# Antibody variants against a DUF177 domain-containing protein

The target was a DUF177 domain-containing protein from Actinomycetota: MILDTKVKSTDLTQYNDSTVIKRNGYIPINYGNNFIDENDEVKLSSELELKDGLLSVDIKIDFTYKRSCVRCLNLSNNSEINELSSKVNIYEENDFELSHDDEYFDLEPIISEMIIDKMQNNFICNVECKGLCTNCGINLTKKSCNCEEKNLKESPFSSLSQLDL

The starting antibody Fv, numbered sequentially along each chain, was: VH: EVQLVESGGGLVQPGGSLRLSCAASGFRLRIYFMHWVRQAPGKGLEWVASIYPRRDDTYYADSVKGRFTISADTSKNTAYLQMNSLRAEDTAVYYCARGLALPGGYLSGGMAYWGQGTLVTVSS VL: DIQMTQSPSSLSASVGDRVTITCRASQSIYSQLAWYQQKPGKAPKLLIYSASSLQSGVPSRFSGSRSGTDFTLTISSLQPEDFATYYCQQNFDGGNPGTFGQGTKVEIK

Structure prediction before any mutation:
């Protein structure tokens, strides 16, 4: 199920107290060579307090994501934890789209930035990764192809020496 | 409410330069992926470049890498495409587009909002 | 690079027909695929994202599905306003966004 990232604003402003939420769910993030699949769980723990127009937010997320090798696009799972403490002025424009006028404080923008902060953009599965064939698109880590007419060699070093030129 | 307005297209000679602008309104450009997609006359869609302004992450199609630069000015809520070393095959209508908001494609995925396009013609 | 093969390149149909358009990826892209409609002289319109999720404001006669590396856009009962060119787009390789299919033109029979 989709992760519920919303906190009722009246629960905070009415009591001027902190509130604690713990939730689990799916967030459909796709960023660079990384994504969260519908079966990957995101665990959210947060404490919020509103005082004098400043929303104090403490967030911990624990998540698994799929990272794609930048050469062959083969996937691997990776797990990360991130924590953030922040104070947001809800009476001014801010980067998290939180406002004193909102019926709900939606933490989704903050949570998504915390997730992509931990994602590895330039992951390579191994130093000898062959990648995809530039002619036919076949995954050379899984099969071979017979694309030879453009000076493509099956040797990785042949291809690298041509790029150095 | 969300609107994207491209400008800066025109006629240019091969080897020339143009700068396209995409003026955004109804949302904060800084927190959305912004895209340029082009379409040559009578041809299909071709993705050109993308930027996530909050992190200044940029992505380019191989056909334009090294020649085109995508950028954003968040104070003006405007994205740009600087096109250098233009070639005849760059002739196209250039569209600006914005990515989806959550939950359906956070940070990327589908291009939910599009401008009307600006024509770039590269000809002697 | 991931190759997207869209078929057919064109088709003719009558109002009320069920129309099916396919895209095949050269390797798994999971559900990282979108469908667009484009009418002549207009910008594309997003129909389907994440393979099967219907974009807000799109009629329910449009649906998307996935079977492995094969993706299908279906129009259950074609309407006069549905005569257009349709594109798929993978957004898996290089993250955001990826390559488009070559398009399928849906014409009046």
């Amino acid at each position: 199920m989709i992760l519920d990232t919303k906190v009722k604003s009246t629960d905070l402003t009415q009591y001027n107290d902190s509130t604690v939420i713990k939730r689990n769910g799916y967030i459909p993030i796709n960023y660079g060579n990384n994504f969260i699949d519908e079966n990957d769980e995101v665990k959210l723990s947060s404490e919020l307090e509103l005082k004098d127009g400043l929303l104090s937010v403490d967030i911990k997320i624990d998540f698994t994501y799929k990272r794609s090798c930048v050469r062959c696009l083969n996937l691997s799972n990776n797990s990360e934890i991130n924590e953030l403490s922040s104070k947001v002025n809800i009476y001014e424009e801010n980067d998290f789209e939180l406002s004193h006028d909102d019926e709900y404080f939606d933490l989704e923008p903050i949570i998504s930035e915390m997730i992509i902060d931990k994602m590895q953009n330039n992951f390579i599965c191994n130093v000898e990764c062959k990648g995809l064939c530039t002619n036919c698109g076949i995954n050379l880590t899984k099969k071979s192809c017979n694309c030879e007419e453009k000076n493509l060699k099956e040797s990785p070093f042949s291809s690298l020496s041509q790029l150095d030129l | 409410e969300v609107q994207l307005v491209e400008s800066g297209g025109g006629l240019v000679q091969p080897g020339g330069s143009l700068r396209l602008s995409c003026a955004a309104s109804g949302f904060r450009l800084r927190i959305y992926f912004m895209h340029w997609v082009r379409q040559a006359p009578g041809k299909g869609l071709e993705w050109v470049a993308s930027i996530y302004p909050r992190r200044d992450d940029t992505y380019y199609a191989d056909s334009v890498k090294g020649r085109f630069t995508i950028s954003a000015d968040t104070s003006k809520n405007t994205a740009y495409l600087q096109m250098n070393s233009l070639r005849a095959e760059d002739t196209a209508v250039y569209y600006c587009a914005r990515g989806l908001a959550l939950p359906g494609g956070y940070l990327s995925g589908g291009m939910a909002y599009w401008g009307q396009g600006t024509l770039v013609t590269v000809s002697s | 690079d991931i190759q997207m093969t869209q078929s057919p390149s064109s088709l003719s149909a009558s109002v009320g027909d069920r129309v099916t358009i396919t895209c095949r990826a050269s390797q798994s892209i999971y559900s990282q695929l979108a469908w667009y409609q484009q009418k002549p002289g207009k910008a594309p319109k997003l129909l389907i994202y994440s393979a099967s999720s219907l974009q807000s404001g799109v009629p329910s006669r449009f649906s998307g599905s996935r079977s492995g590396t094969d993706f299908t856009l279906t129009i259950s009962s074609l309407q006069p306003e549905d005569f257009a060119t349709y594109y798929c787009q993978q957004n898996f390789d290089g993250g955001n966004p990826g390559t488009f299919g070559q398009g399928t033109k849906v014409e009046i029979k």

All complexes described here were modeled, and the binding outcomes drawn from them are predictions, not measurements.

## The heavy-chain loops and CDR-L3

Trial 1 combined two heavy-chain mutations, R to A at position 54 and L to I at position 102, and predicted binding stayed about the same. Alanine gave up the arginine's salt bridge to target E113, while isoleucine lay against target E108 as leucine had. That bridge therefore seemed dispensable, perhaps because heavy R55 also paired with E113. The starting design remained the template, the best variant so far and the basis for the next trial.

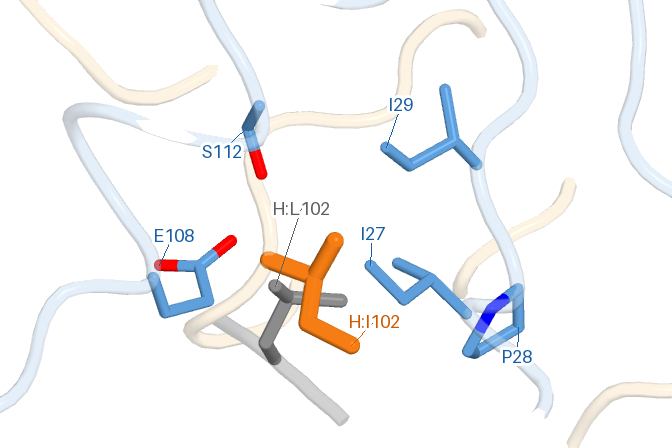
Heavy L to I at position 102, with the old side chain in gray, the new one in orange, and target I27, P28, I29, E108 and S112 in blue. In every panel, a dashed line is a polar contact in that particular model; a bond that most other predictions lack is treated as absent in the text.

In trial 2, L to I at heavy position 107 and D to V at light position 93 gave a variant predicted to bind better. Heavy residue 107 only grazed target N30 in either form. The light aspartate had lacked a steady partner, whereas valine brushed target N30, F35 and L75. The pose shifted, adding hydrogen bonds from light Q32 to target D37 and from the light G95 backbone to target N33. Removing a negative charge near an acidic target may have helped, but neither mutation was tested alone. Both entered the template.

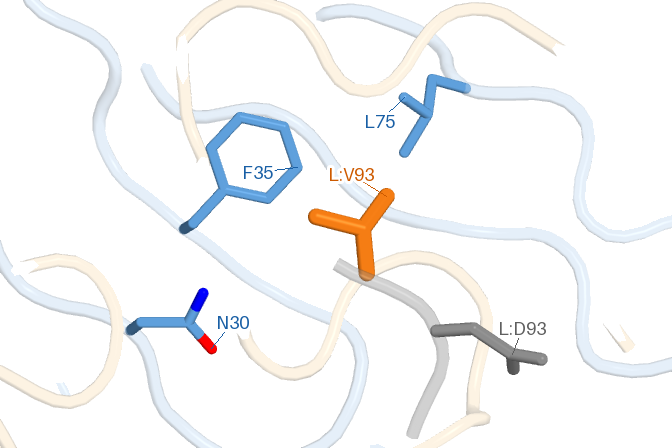
Light D to V at position 93 near target N30, F35 and L75, with the old binder laid onto the new pose.

## CDR-L1 and the heavy-chain contacts

Trial 3 changed Q to A at light position 27 and S to N at light position 31, leaving the antibody about as likely to bind, by the model. Serine had hydrogen-bonded to target E38 and, through its backbone, to D37; asparagine held no lasting contact. In a shifted pose, light residue 27 remained peripheral, but light S26 gained a hydrogen bond to the backbone of target G137. Gains may have offset losses, and the template was kept.

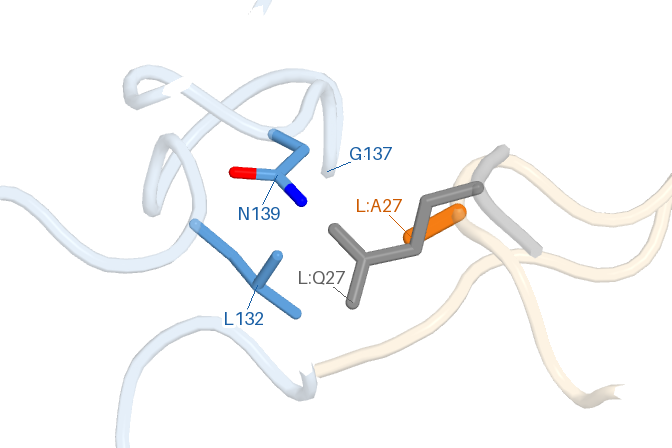
Light Q to A at position 27 near target L132, G137 and N139, with the old binder laid onto the new pose.

Trial 4 paired Y to Q at heavy position 52 with Y to R at light position 30, and the variant was predicted to bind far worse. Heavy Y52 had rested on target Y31 and hydrogen-bonded to E113, while light Y30 had covered target F35, D37, K66 and L75. The variant could not be placed reliably, so its contacts were unknown. Losing two aromatic rings plausibly removed support on separate patches, though the cost could not be divided between them. Both mutations were dropped.

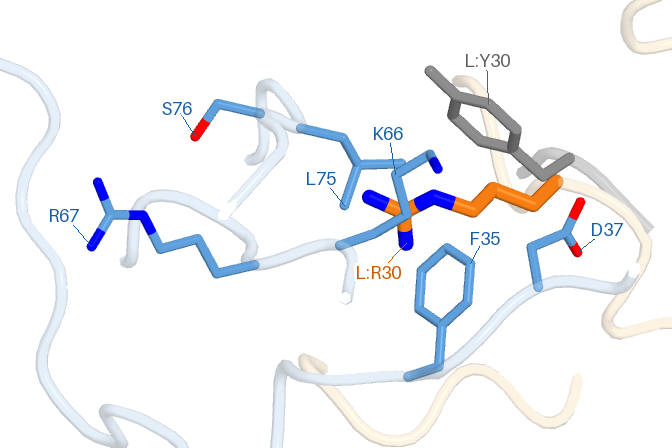
Light Y to R at position 30, laid onto the earlier design's pose beside target F35, D37, K66 and L75.

In trial 5, G to E at heavy position 104 made no appreciable difference to predicted binding. Neither residue held a steady contact with the target, which probably explained why the added charge was tolerated. The template retained glycine.

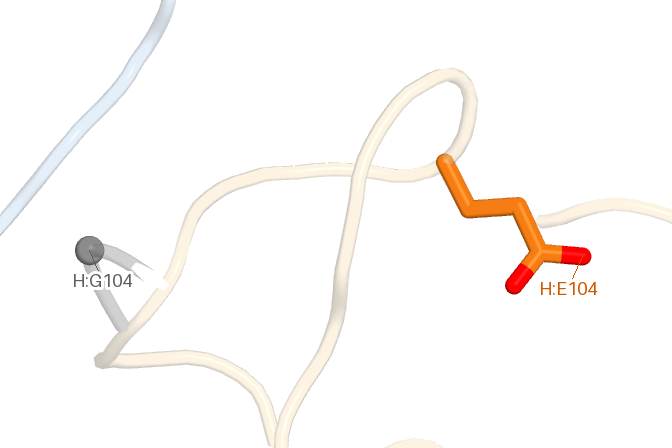
Heavy G to E at position 104, with the old binder laid onto the new pose and no target residue close enough to draw.

Trial 6 introduced A to R at heavy position 101 and Q to F at light position 32; by the model, this variant was more likely to bind. Where alanine had lacked a partner, arginine formed a salt bridge with E108 on a target helix. Phenylalanine gave up glutamine's hydrogen bonds to target N30 and D37 and lay against N30 and F35. The pose also moved, and heavy Y32 gained a hydrogen bond to target E97. Charge pairing, aromatic packing or both could have accounted for the gain, and the pair was carried forward.

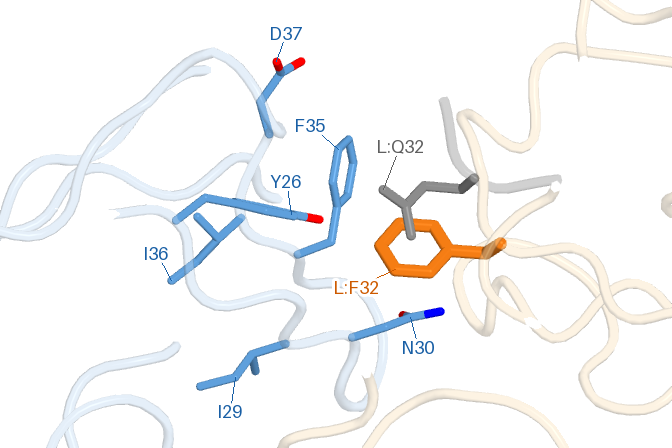
Light Q to F at position 32 among target Y26, I29, N30, F35, I36 and D37.

## Around target N30 and the acidic helix

Predicted binding held level in trial 7, which changed N to I at light position 91. Both residues hydrogen-bonded to target N30 through their own backbone, a contact that can survive a very different side chain. The mutation was not kept.

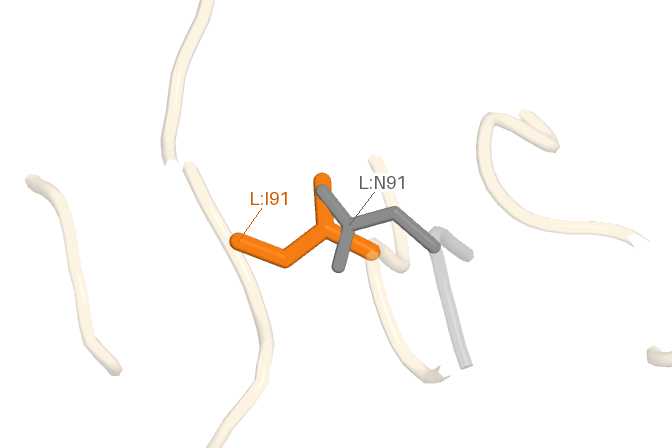
Light N to I at position 91, with no target residue near enough to be drawn.

Trial 8 made two heavy-chain mutations, R to Y at position 55 and I to L at position 107, and was predicted to bind worse. Arginine had formed salt bridges with target E113 and D117. Tyrosine still touched target I116 and hydrogen-bonded to E113, but had no charge to offer. Leucine kept isoleucine's contacts with target Y31 and I116, exchanging S112 for I29. The lost bridges were a plausible cause, though this pair alone could not establish it. The template stood.

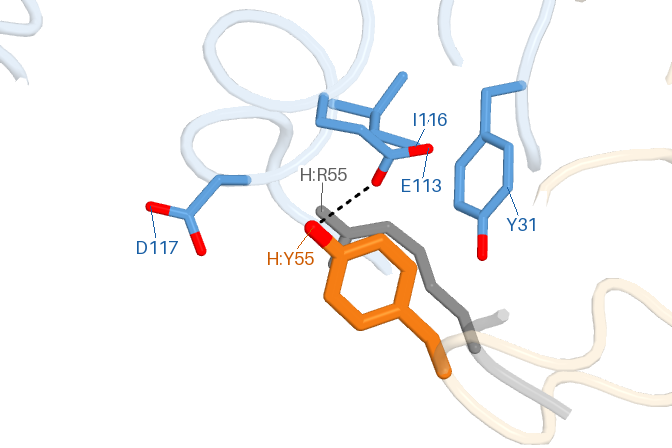
Heavy R to Y at position 55 beside target Y31, E113, I116 and D117.

With G to R at heavy position 105, trial 9 left the modeled likelihood of binding about unchanged. Glycine had only skimmed target P28, whereas arginine lay against target E108 and made a backbone hydrogen bond to it. As the pose shifted, however, heavy R101 lost its salt bridge to that same glutamate. One contact seemed to have replaced another, and the mutation was set aside.

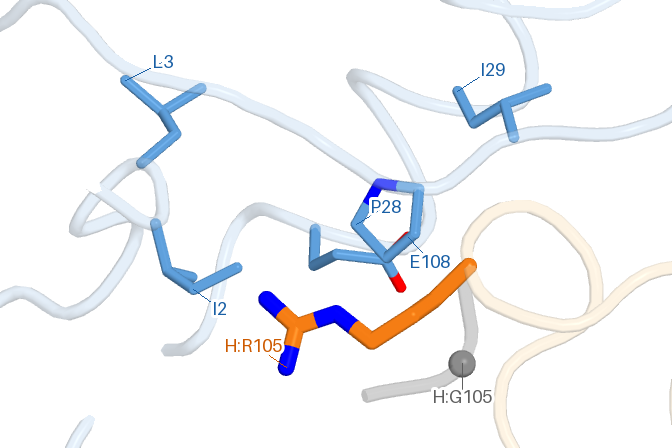
Heavy G to R at position 105 with target I2, L3, P28, I29 and E108.

Trial 10 changed S to K at light position 31 and F to N at light position 92, and the variant was predicted to bind about as well as the template. Lysine turned a marginal contact with target E38 into a salt bridge. Asparagine sat against target G32 in a shifted pose, abandoning phenylalanine's contact with F35. The new charge pair may have balanced the lost aromatic packing. Neither mutation was adopted.

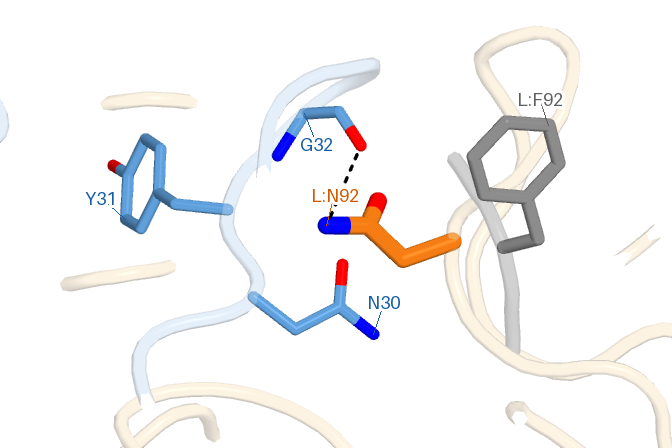
Light F to N at position 92 near target N30, Y31 and G32, with the old binder laid onto the new pose.

## The heavy chain against target E97, E108 and E113

Trial 11 tested R to Y at heavy position 55 alone, and the model rated the antibody less likely to bind. Tyrosine preserved the packing against target Y31 and I116 but lost the salt bridges to E113 and D117 and the hydrogen bond to the E113 backbone. This mutation was thus harmful without any change at heavy position 107. Together with trial 8, it suggested that bulk could not replace positive charge beside these acids. Arginine stayed.

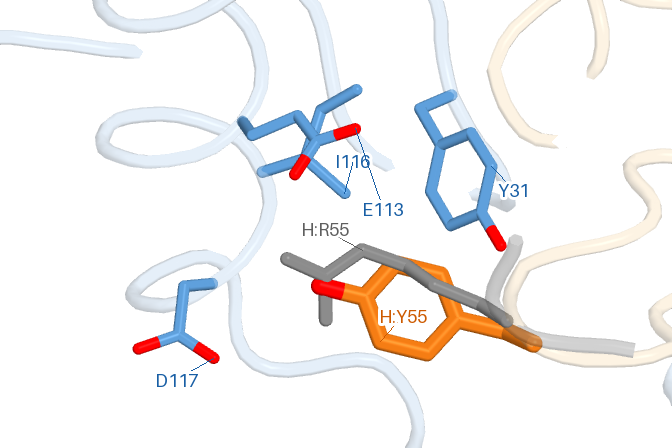
Heavy R to Y at position 55, shown with target Y31, E113, I116 and D117.

In trial 12, Y to N at heavy position 32 left predicted binding essentially where it was. The shorter asparagine lost tyrosine's hydrogen bond to target E97, but the pose adjusted, and heavy R55 and D57 gained hydrogen bonds to target Y31 and N121, respectively. The bond to E97 appeared replaceable, and the template was unchanged.

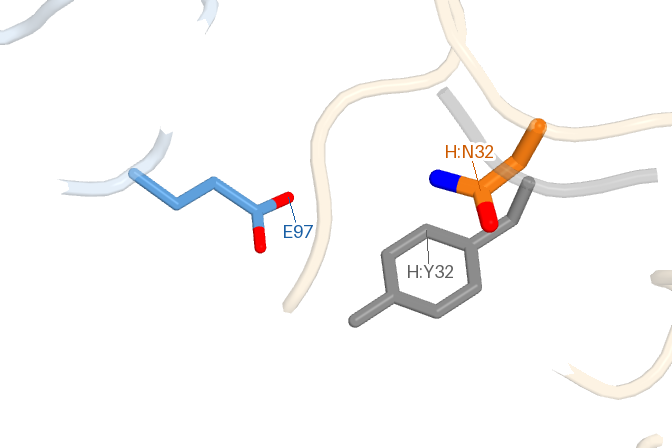
Heavy Y to N at position 32 beside target E97.

Trial 13 combined Y to V at heavy position 52 with G to M at heavy position 105, and the prediction was for worse binding. In a shifted pose, valine still touched target Y31 but lacked tyrosine's packing and hydrogen bond with E113. Methionine, like glycine, hardly reached target P28. Because heavy position 105 had already tolerated arginine, the missing tyrosine was the likelier cause, although it was not isolated. Neither mutation was retained.

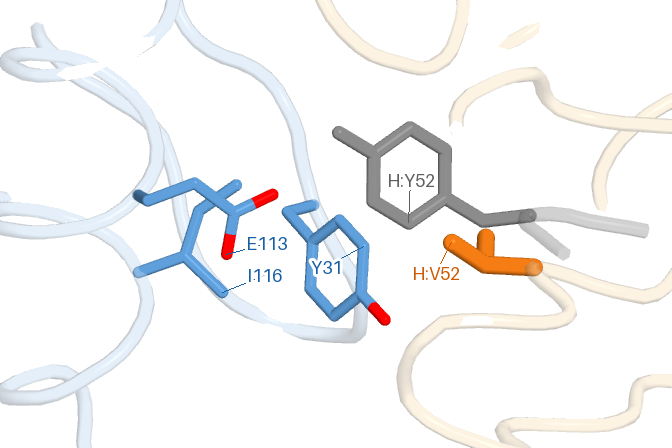
Heavy Y to V at position 52 with target Y31, E113 and I116.

Trial 14 changed L to G at heavy position 102, making the antibody more likely to bind, by the model. Leucine had rested against target E108, which glycine scarcely touched, and no new contact appeared elsewhere. The contacts did not explain the gain; glycine may have relieved crowding or loop strain. This variant became the template.

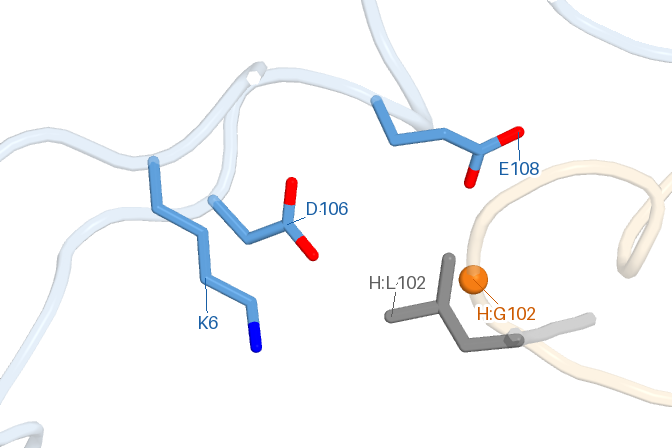
Heavy L to G at position 102 near target K6, D106 and E108.

## The interface as a whole

The best design came from trial 14 and was predicted to bind far better than the start, with moderate confidence in its modeled interface. Its heavy chain carried A to R at position 101, L to G at position 102 and L to I at position 107. Its light chain carried Q to F at position 32 and D to V at position 93.

Its sequence was: VH: EVQLVESGGGLVQPGGSLRLSCAASGFRLRIYFMHWVRQAPGKGLEWVASIYPRRDDTYYADSVKGRFTISADTSKNTAYLQMNSLRAEDTAVYYCARGLRGPGGYISGGMAYWGQGTLVTVSS VL: DIQMTQSPSSLSASVGDRVTITCRASQSIYSFLAWYQQKPGKAPKLLIYSASSLQSGVPSRFSGSRSGTDFTLTISSLQPEDFATYYCQQNFVGGNPGTFGQGTKVEIK

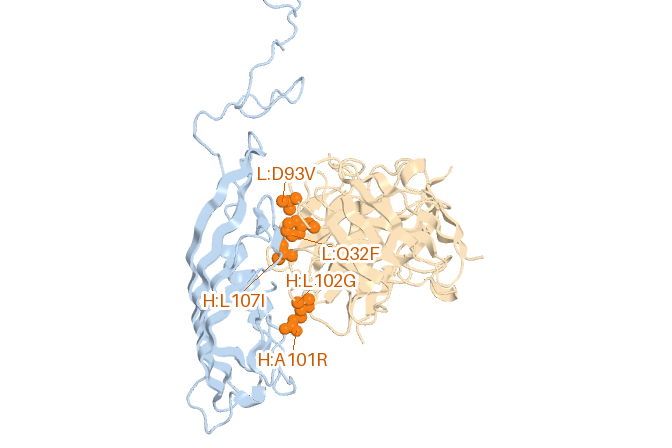
The whole final complex, with the target in pale blue, the binder in pale orange and the side chains that differ from the start as orange spheres.

The predictions favored positive side chains facing the target's acids. The clearest case was heavy R55 at target E113. In the final complex, heavy R28 and R30 also paired with target D95, though neither was varied, and heavy R101 paired with target E97 in place of E108.

They also favored aromatic and aliphatic packing around target Y31 and F35. Heavy F33, Y52 and I107 met the former, and light Y30, F32 and F92 met the latter, with uncharged light V93 nearby. The support for these choices came from contacts and paired mutations, so individual contributions remained uncertain. At heavy position 102, glycine was preferred to leucine.

By the model, the changes to avoid were trading the charge of heavy R55 for an aromatic ring and, with less certainty about each, replacing heavy Y52 or light Y30. Extra positive charge brought no predicted gain where other contacts were lost along the way.